The target is bacteriohemerythrin from Zoogloeaceae.

Target sequence: MDKPAPLVWNDSLITGVPEIDAQHQILVHTLNEAGDRLSRGASVEDYEAISRELLSYALYHFETEEALMQEYGYEHSEAHDAHRHQAEHRGFTQQVIAVREQLKAGILTPPESLMAFLNDWLLRHIMLTDKRLAAFILARRSRAPGIG

Starting binder sequence: GSAAEKELMEFLGERRPEPMARRIIRYFFAYLRTNDPIEWKEAYYAVVVNVEEFQLKHKSISEKTLKKLLSLLEEDYERRVREAEEAARR

Computed backbone of the complex, before any changes:
């Protein structure tokens, strides 16, 4: 069986919002470390640490994006896009919780399936959803009459 | 509020909370404010994973309040899970 290919950070993932981009790089690193750990043996302890680290950092990252939505009025200007974005955050959170609940029941999600889901989710979320928020933010940052 | 809520507020009032501690408190209040099983389950896990990360990062800090908060949270979570399972069997 082939192990999942690691994520490759590249310029196409850059949103242009520095705080989002920095956190995306950390998420890519986190997922790649998770894949490496699971390829070396998928113990209960590995699943616990991976799901904990990922959920904790993802929640922090989602808070950053949602605070930016509020700061720039995204929820008012682009309500449909804002709700869809927040729903994607909740959906990811629920999937990682499901991994932890299965673990409590003694069920280990197959490593390939878990990493395929996580990698695909992150790439799609960045490319389709985070970039939309970032474009909105950048348009508003460039219009501010910015002299203090 | 509950005993856990009071103790957490005392922890806040005695210290300048770190950003992670502030997030834990927000998630705990989110747990308390909702009766939606999807929402309180999400909030429960948000509290748990962040307390665990906080404890690993800050081993030298007294964690008595966080341990008590976790104990109360776990007890209430088990009650809510049991009640939700009983409701689903109807």
């Amino acid at each position: 069986m082939d192990k999942p290919a690691p994520l490759v950070w590249n310029d196409s993932l850059i949103t242009g919002v520095p705080e989002i981009d920095a956190q995306h790089q950390i998420l890519v690193h986190t997922l790649n470390e998770a894949g490496d750990r699971l390829s070396r043996g998928a113990s209960v302890e590995d699943y616990e640490a991976i799901s904990r680290e990922l959920l904790s950092y993802a929640l922090y990252h989602f808070e950053t994006e949602e605070a930016l939505m509020q700061e720039y009025g995204y929820e008012h200007s682009e309500a449909h896009d804002a709700h869809r974005h927040q729903a994607e955050h909740r959906g990811f959170t629920q999937q990682v919780i499901a991994v932890r609940e299965q673990l409590k029941a003694g069920i280990l999600t197959p490593p390939e399936s878990l990493m395929a889901f996580l990698n695909d989710w992150l790439l799609r979320h960045i490319m389709l959803t985070d970039k939309r928020l970032a474009a909105f933010i950048l348009a508003r940052r460039s219009r501010a009459p910015g002299i203090g | 509020g509950s005993a856990a809520e009071k103790e957490l507020m005392e922890f806040l009032g005695e210290r300048r909370p770190e950003p992670m501690a502030r997030r834990i408190i927000r998630y705990f209040f989110a747990y308390l404010r909702t009766n939606d099983p999807i929402e309180w389950k999400e909030a429960y896990y948000a509290v748990v994973v962040n307390v665990e990360e906080f404890q690993l990062k800050h081993k030298s800090i007294s964690e008595k309040t966080l341990k008590k908060l976790l104990s109360l949270l776990e007890e209430d979570y088990e009650r809510r899970v049991r009640e939700a399972e009983e409701a689903a069997r109807r």

All structures and binding outcomes here were predicted, and none has been checked by experiment.

The first candidate changed binder lysine 41 to asparagine and tyrosine 44 to phenylalanine, and was a much better predicted binder than the starting design. Both sit on helix 3. Lys41 had formed a salt bridge with target Glu101, whereas Asn41 only brushed that area, and Phe44 lost the tyrosine's faint contact with target Lys104. These contacts did not explain the gain. The candidate became the running best.

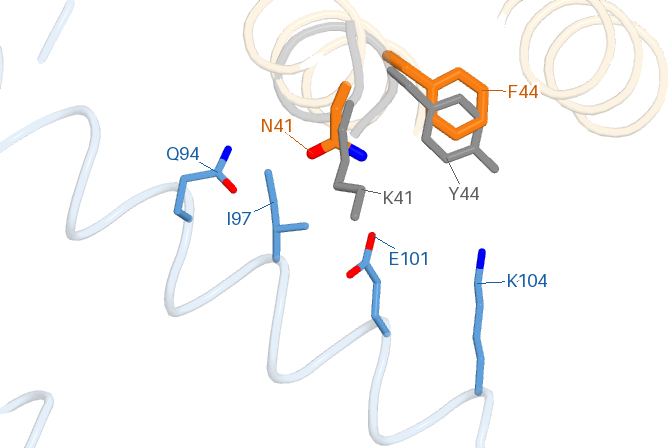
Lysine 41 to asparagine and tyrosine 44 to phenylalanine near target Glu101 and Lys104, with old side chains gray, new ones orange and target residues blue. Throughout, dashed lines are the polar contacts of just the one model drawn; the text goes by what most predictions agree on, which may be fewer bonds.

Changing isoleucine 38 to glutamate and asparagine 41 back to lysine strengthened the modelled interaction. Lys41 recovered its salt bridge with target Glu101, while Glu38, like the isoleucine, only grazed target Arg90 and Gln94. The restored charge pair may have helped, but the preceding candidate had improved without it. Both replacements entered the running best.

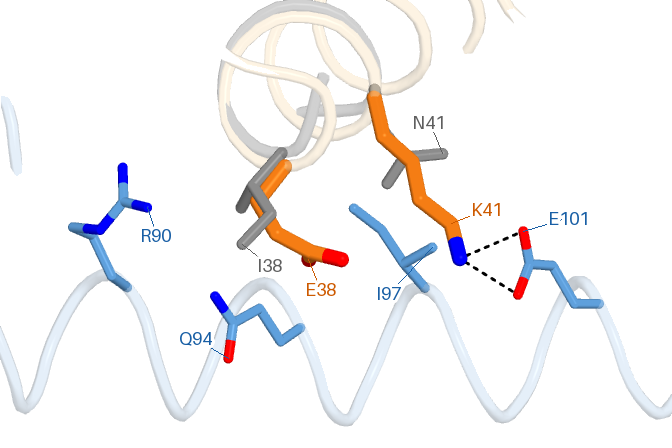
Asparagine 41 to lysine and isoleucine 38 to glutamate, with target Arg90, Gln94 and Glu101.

The next candidate combined arginine 23 to glutamine, tyrosine 27 to phenylalanine, tyrosine 45 to glutamate and glutamate 53 to aspartate, for a large predicted loss. No reliable binding arrangement emerged. In the running best, which stayed in place, Arg23 on helix 2 rested on target Tyr60, and Tyr45 on helix 3 lay against target Ile97 and hydrogen-bonded to Glu101. Replacing that ring with a carboxylate may have cost packing and repelled the target's glutamate.

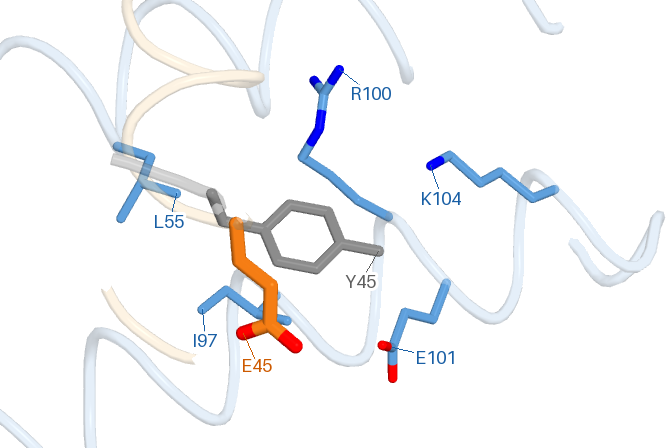
Tyrosine 45 to glutamate, overlaid on the earlier pose, with target Ile97, Arg100 and Glu101.

Arginine 23 to glutamate, glutamate 52 to glutamine, glutamate 53 to leucine and leucine 56 to valine gave a far poorer predicted binder, which was set aside. Its position on the target was uncertain. Binder Glu52 and Glu53 had formed salt bridges with target Arg100 and Arg52, respectively, and neutral side chains could not supply those charge pairs.

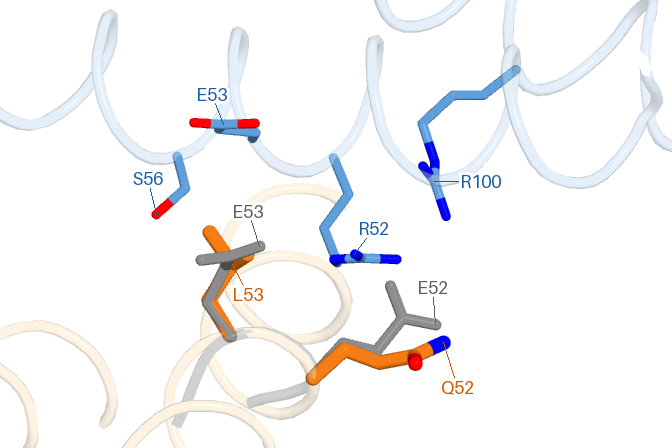
Glutamate 53 to leucine and glutamate 52 to glutamine, overlaid on the earlier pose, with target Arg52 and Arg100.

With arginine 23 to tyrosine and lysine 41 to histidine, the modelled interaction became much weaker. The candidate could not be placed reliably and was dropped. Histidine is shorter than lysine and mostly neutral, while tyrosine may have fitted against target Tyr60 less readily than flexible arginine.

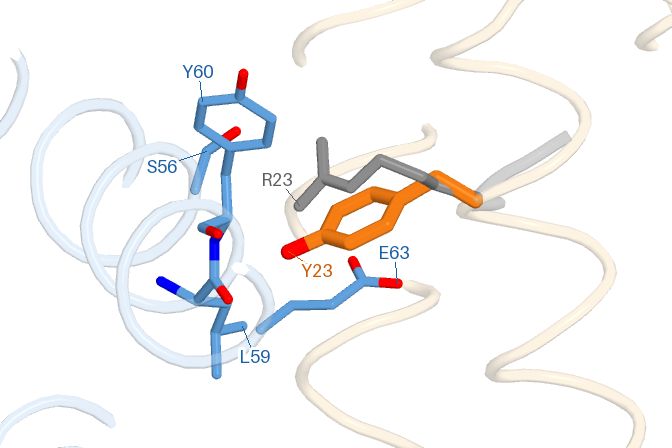
Arginine 23 to tyrosine, with target Ser56, Leu59, Tyr60 and Glu63.

Arginine 23 to tryptophan, lysine 41 to arginine, glutamate 42 to glutamine and glutamate 52 to leucine produced a large predicted loss and were discarded. No dependable pose was found. Binder Glu42 had paired with target Arg90, hydrogen-bonded to Gln94 and leaned on Ile97. Neutralizing it along with Glu52 removed partners for the target's arginines, a plausible contribution.

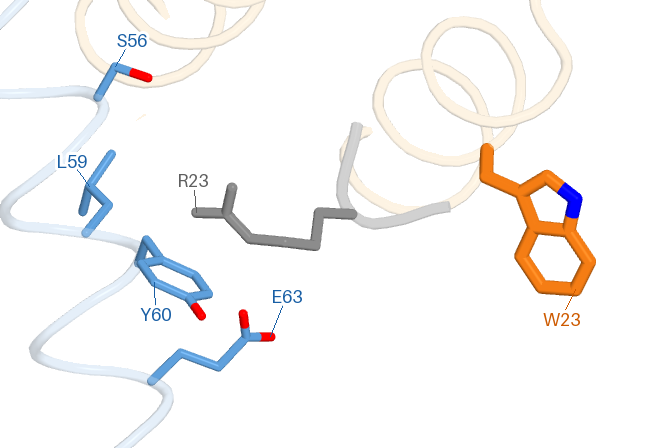
Arginine 23 to tryptophan, overlaid on the earlier pose, with target Tyr60 and Glu63.

A candidate carrying asparagine 50 to aspartate and glutamate 53 to lysine was a far poorer predicted binder. It had no trustworthy pose and went no further. Binder Asn50 had hydrogen-bonded to target Ser56, and aspartate lacks its side-chain donor. Lysine would also have brought a positive charge toward target Arg52.

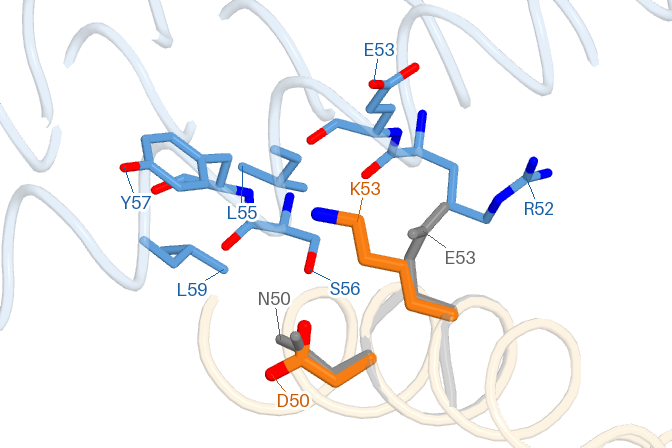
Glutamate 53 to lysine and asparagine 50 to aspartate, overlaid on the earlier pose, with target Arg52 and Ser56.

Tyrosine 27 to arginine with glutamate 53 to threonine weakened the modelled interaction sharply. Arg27 gained a salt bridge with target Glu63, which the tyrosine had only skimmed. Thr53 hydrogen-bonded to target Ser56 but gave up the packing and salt bridge with target Arg52. The new polar contacts apparently did not compensate, and the running best stood.

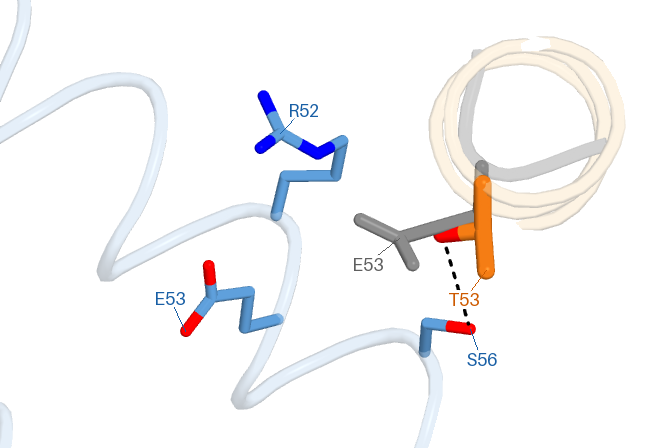
Glutamate 53 to threonine, with target Arg52, Glu53 and Ser56.

Next came arginine 26 to lysine, tyrosine 27 to phenylalanine, tyrosine 45 to lysine and glutamate 52 to histidine, a large predicted loss. The candidate's placement was unreliable and it was not kept. Binder Arg26 had formed a salt bridge with target Glu63, and lysine kept the charge with less reach. Lys45 could in principle have paired with target Glu101, but lacked a ring to cover Ile97.

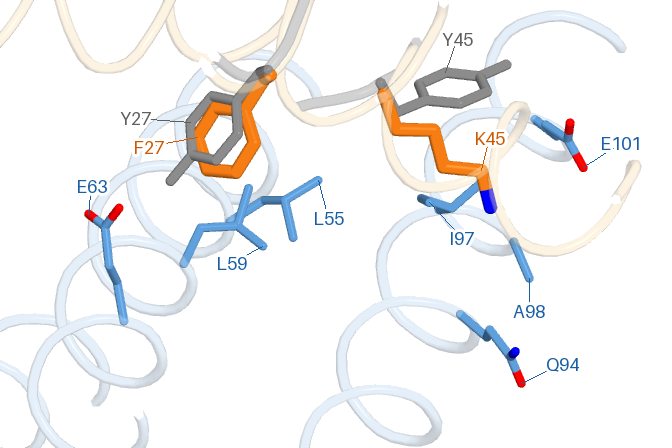
Tyrosine 45 to lysine and tyrosine 27 to phenylalanine, overlaid on the earlier pose, with target Leu59, Glu63, Ile97 and Glu101.

Pairing lysine 41 to histidine with glutamate 53 to aspartate made a much poorer predicted binder. It yielded no convincing pose and was rejected. Both original residues had formed salt bridges, with target Glu101 and Arg52, and both replacements were shorter. Reach may have mattered as well as charge, though neither change was isolated.

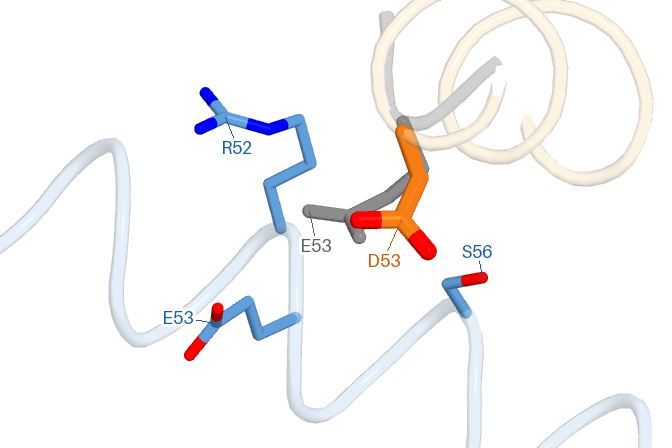
Glutamate 53 to aspartate, with target Arg52, Glu53 and Ser56.

After tyrosine 27 to leucine and glutamate 52 to lysine, the modelled interaction was far weaker. The pose was unresolved and the running best was retained. Binder Tyr27 had made only light contact, whereas Glu52 had lain against target Arg52 and paired with Arg100. A positive charge between those arginines was the likelier problem.

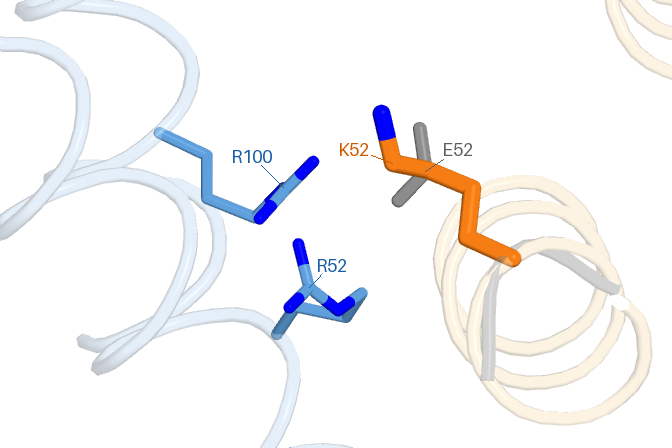
Glutamate 52 to lysine, overlaid on the earlier pose, with target Arg52 and Arg100.

Arginine 26 to isoleucine and valine 49 to alanine brought a large predicted loss. This candidate also lacked a credible pose and was dropped. Binder Val49 had nestled among target Arg52, Leu55, Ser56 and Arg100, a space alanine would probably underfill. Isoleucine could not replace the salt bridge to target Glu63.

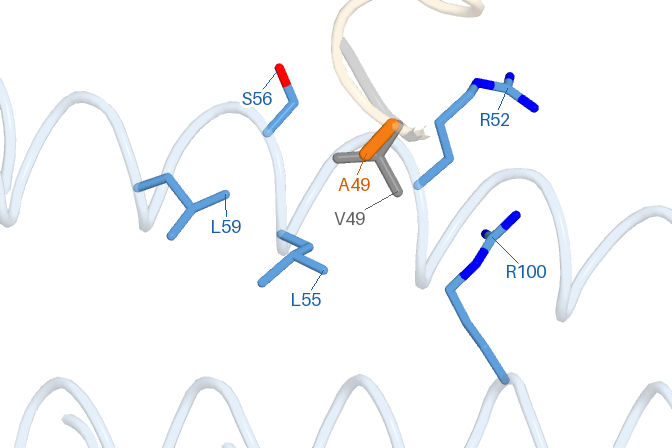
Valine 49 to alanine, overlaid on the earlier pose, with target Arg52, Leu55, Ser56 and Arg100.

Methionine 20 to histidine, arginine 23 to tryptophan, tyrosine 27 to phenylalanine and glutamate 42 to aspartate gave a far poorer predicted binder. It could not be positioned with confidence and was left behind. The replacements put new rings on helix 2, facing the region of target Ser56 and Tyr60, and shortened the acid that had reached target Arg90. Either could have disturbed the fit.

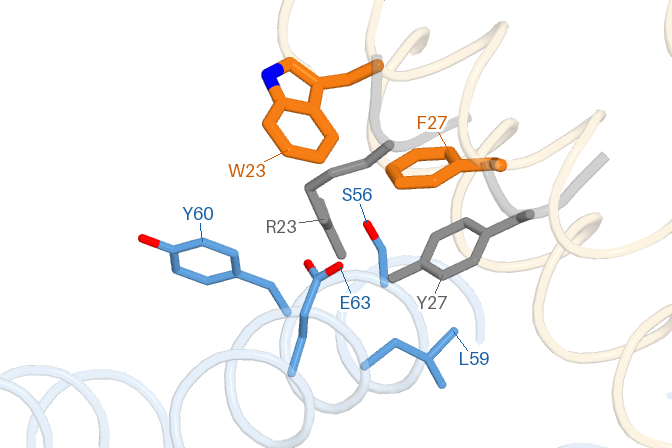
Arginine 23 to tryptophan and tyrosine 27 to phenylalanine, overlaid on the earlier pose, with target Ser56, Tyr60 and Glu63.

Glutamate 10 to lysine, tryptophan 40 to arginine, phenylalanine 44 back to tyrosine and threonine 65 to serine produced a predicted gain. None of these positions, spread over helices 1, 3 and 4, held a steady contact with the target before or after. Binder Asn50 gained packing against target Ser56, so the effect may have been indirect, with no single replacement clearly responsible. This became the running best.

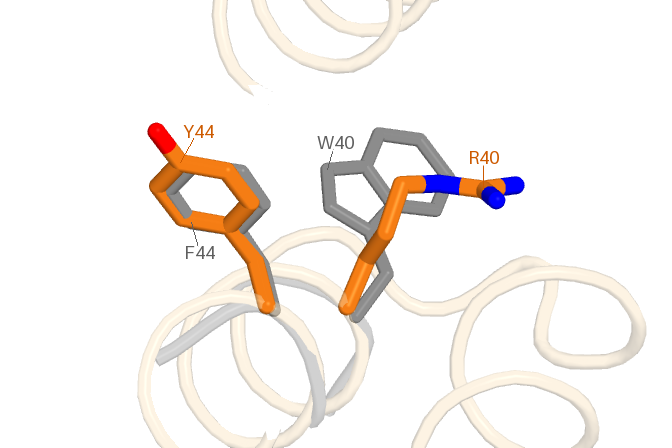
Phenylalanine 44 to tyrosine and tryptophan 40 to arginine, with no target residue near enough to draw.

With arginine 23 to valine and glutamate 74 to tyrosine, the modelled interaction grew much weaker. Val23 lost the arginine's contact with target Tyr60, and Tyr74, on helix 4, lost the glutamate's salt bridge with target Lys104. Binder Tyr27 gained packing on target Leu59, but Lys41 and Tyr45 lost theirs on target Ile97 and Arg100, suggesting a wider shift. Neither replacement was kept.

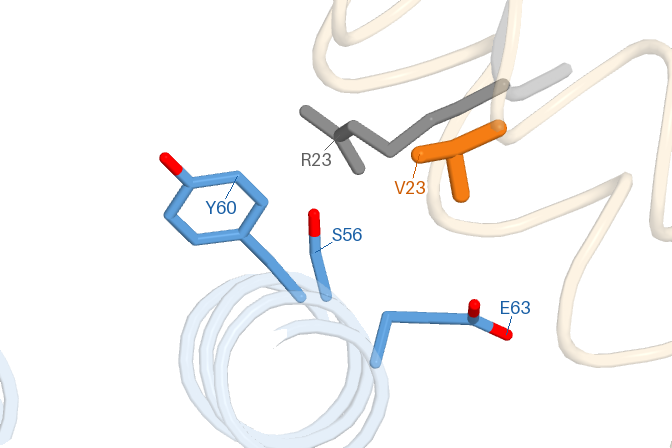
Arginine 23 to valine, with target Ser56, Tyr60 and Glu63.

Methionine 20 to isoleucine, phenylalanine 28 to tyrosine, tyrosine 45 to glutamate and leucine 56 to lysine made a far poorer predicted binder, also discarded. Glu45 still touched target Ile97 but lost the tyrosine's contacts with Arg100 and Glu101. Binder Lys56 lay against like-charged target Arg52, binder Glu52 came close to target Glu48, and the salt bridge to target Lys104 disappeared. Lost packing and repulsion probably both contributed.

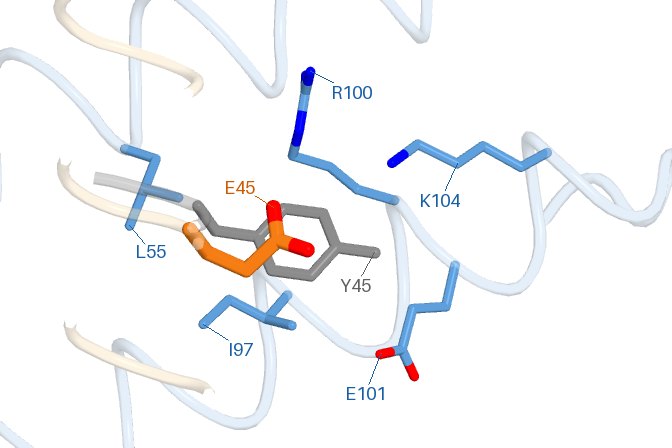
Tyrosine 45 to glutamate, with target Ile97, Arg100, Glu101 and Lys104.

Methionine 9 to glutamate, tyrosine 45 to glutamate, valine 48 to glutamate and glutamate 74 to alanine led to a large predicted loss. No reliable pose formed and the running best held. Binder Val48 had been near target Arg100, but any attraction from an acid there apparently could not offset the other changes, including removal of the Tyr45 ring and the partner for target Lys104.

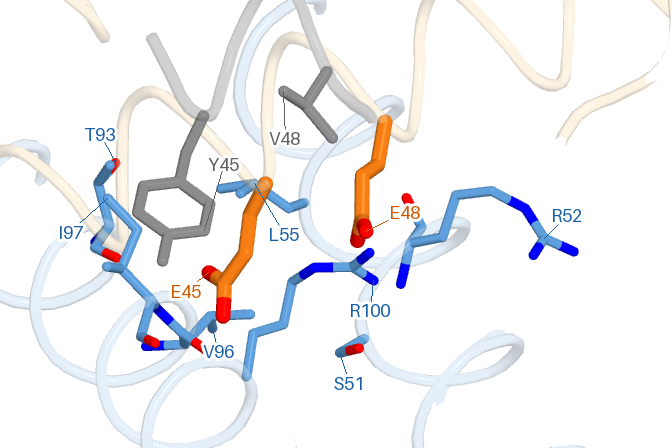
Tyrosine 45 and valine 48 to glutamate, overlaid on the earlier pose, with target Leu55, Ile97 and Arg100.

Arginine 26 to lysine, tyrosine 45 to histidine, valine 49 to methionine and glutamate 52 to lysine left the modelled interaction far weaker. The pose was uncertain and the candidate was rejected. Histidine offered a smaller ring for target Ile97, methionine may have crowded the space by target Leu55, and Lys52 reversed the charge facing target Arg100.

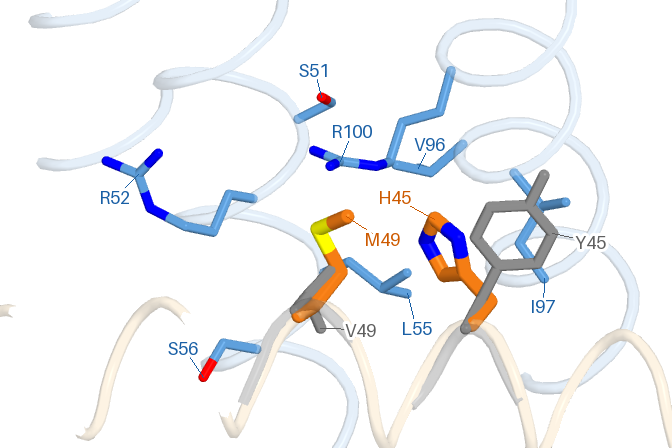
Valine 49 to methionine and tyrosine 45 to histidine, overlaid on the earlier pose, with target Arg52, Leu55, Ile97 and Arg100.

The best design overall was the candidate that introduced Lys10, Arg40 and Ser65 while retaining Glu38. It was a much better predicted binder than the start, with a confidently modelled interface, although none of these lasting replacements made a firm target contact.

Final binder sequence: GSAAEKELMKFLGERRPEPMARRIIRYFFAYLRTNDPEERKEAYYAVVVNVEEFQLKHKSISEKSLKKLLSLLEEDYERRVREAEEAARR

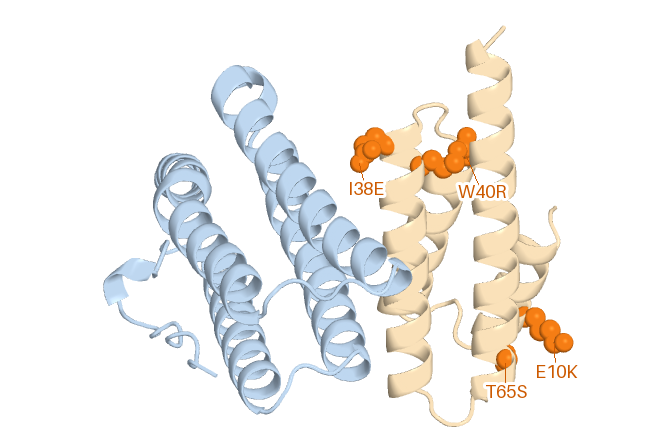
The final complex, with the target pale blue, the binder pale orange and side chains differing from the start as orange spheres.

Replacements always came in groups, so preferences at single positions remain inferences. The predictions favored a helix 3 with aromatic Tyr45 across target Ile97, Arg100 and Glu101, compact hydrophobic Val49 by target Leu55, and the Asn50 amide at target Ser56. Around these they favored glutamates at binder positions 42, 52, 53 and 74, facing target Arg90, Arg100, Arg52 and Lys104, respectively. Lysine at binder position 41 suited target Glu101, though asparagine was tolerated. On helix 2, they favored long Arg23 against target Tyr60, with Arg26 and Tyr27 at target Glu63. The changes to avoid, on these predictions, were shortening, neutralizing or reversing the paired charges, resizing Val49, replacing Tyr45 or Arg23, and placing lysine beside the target's arginines.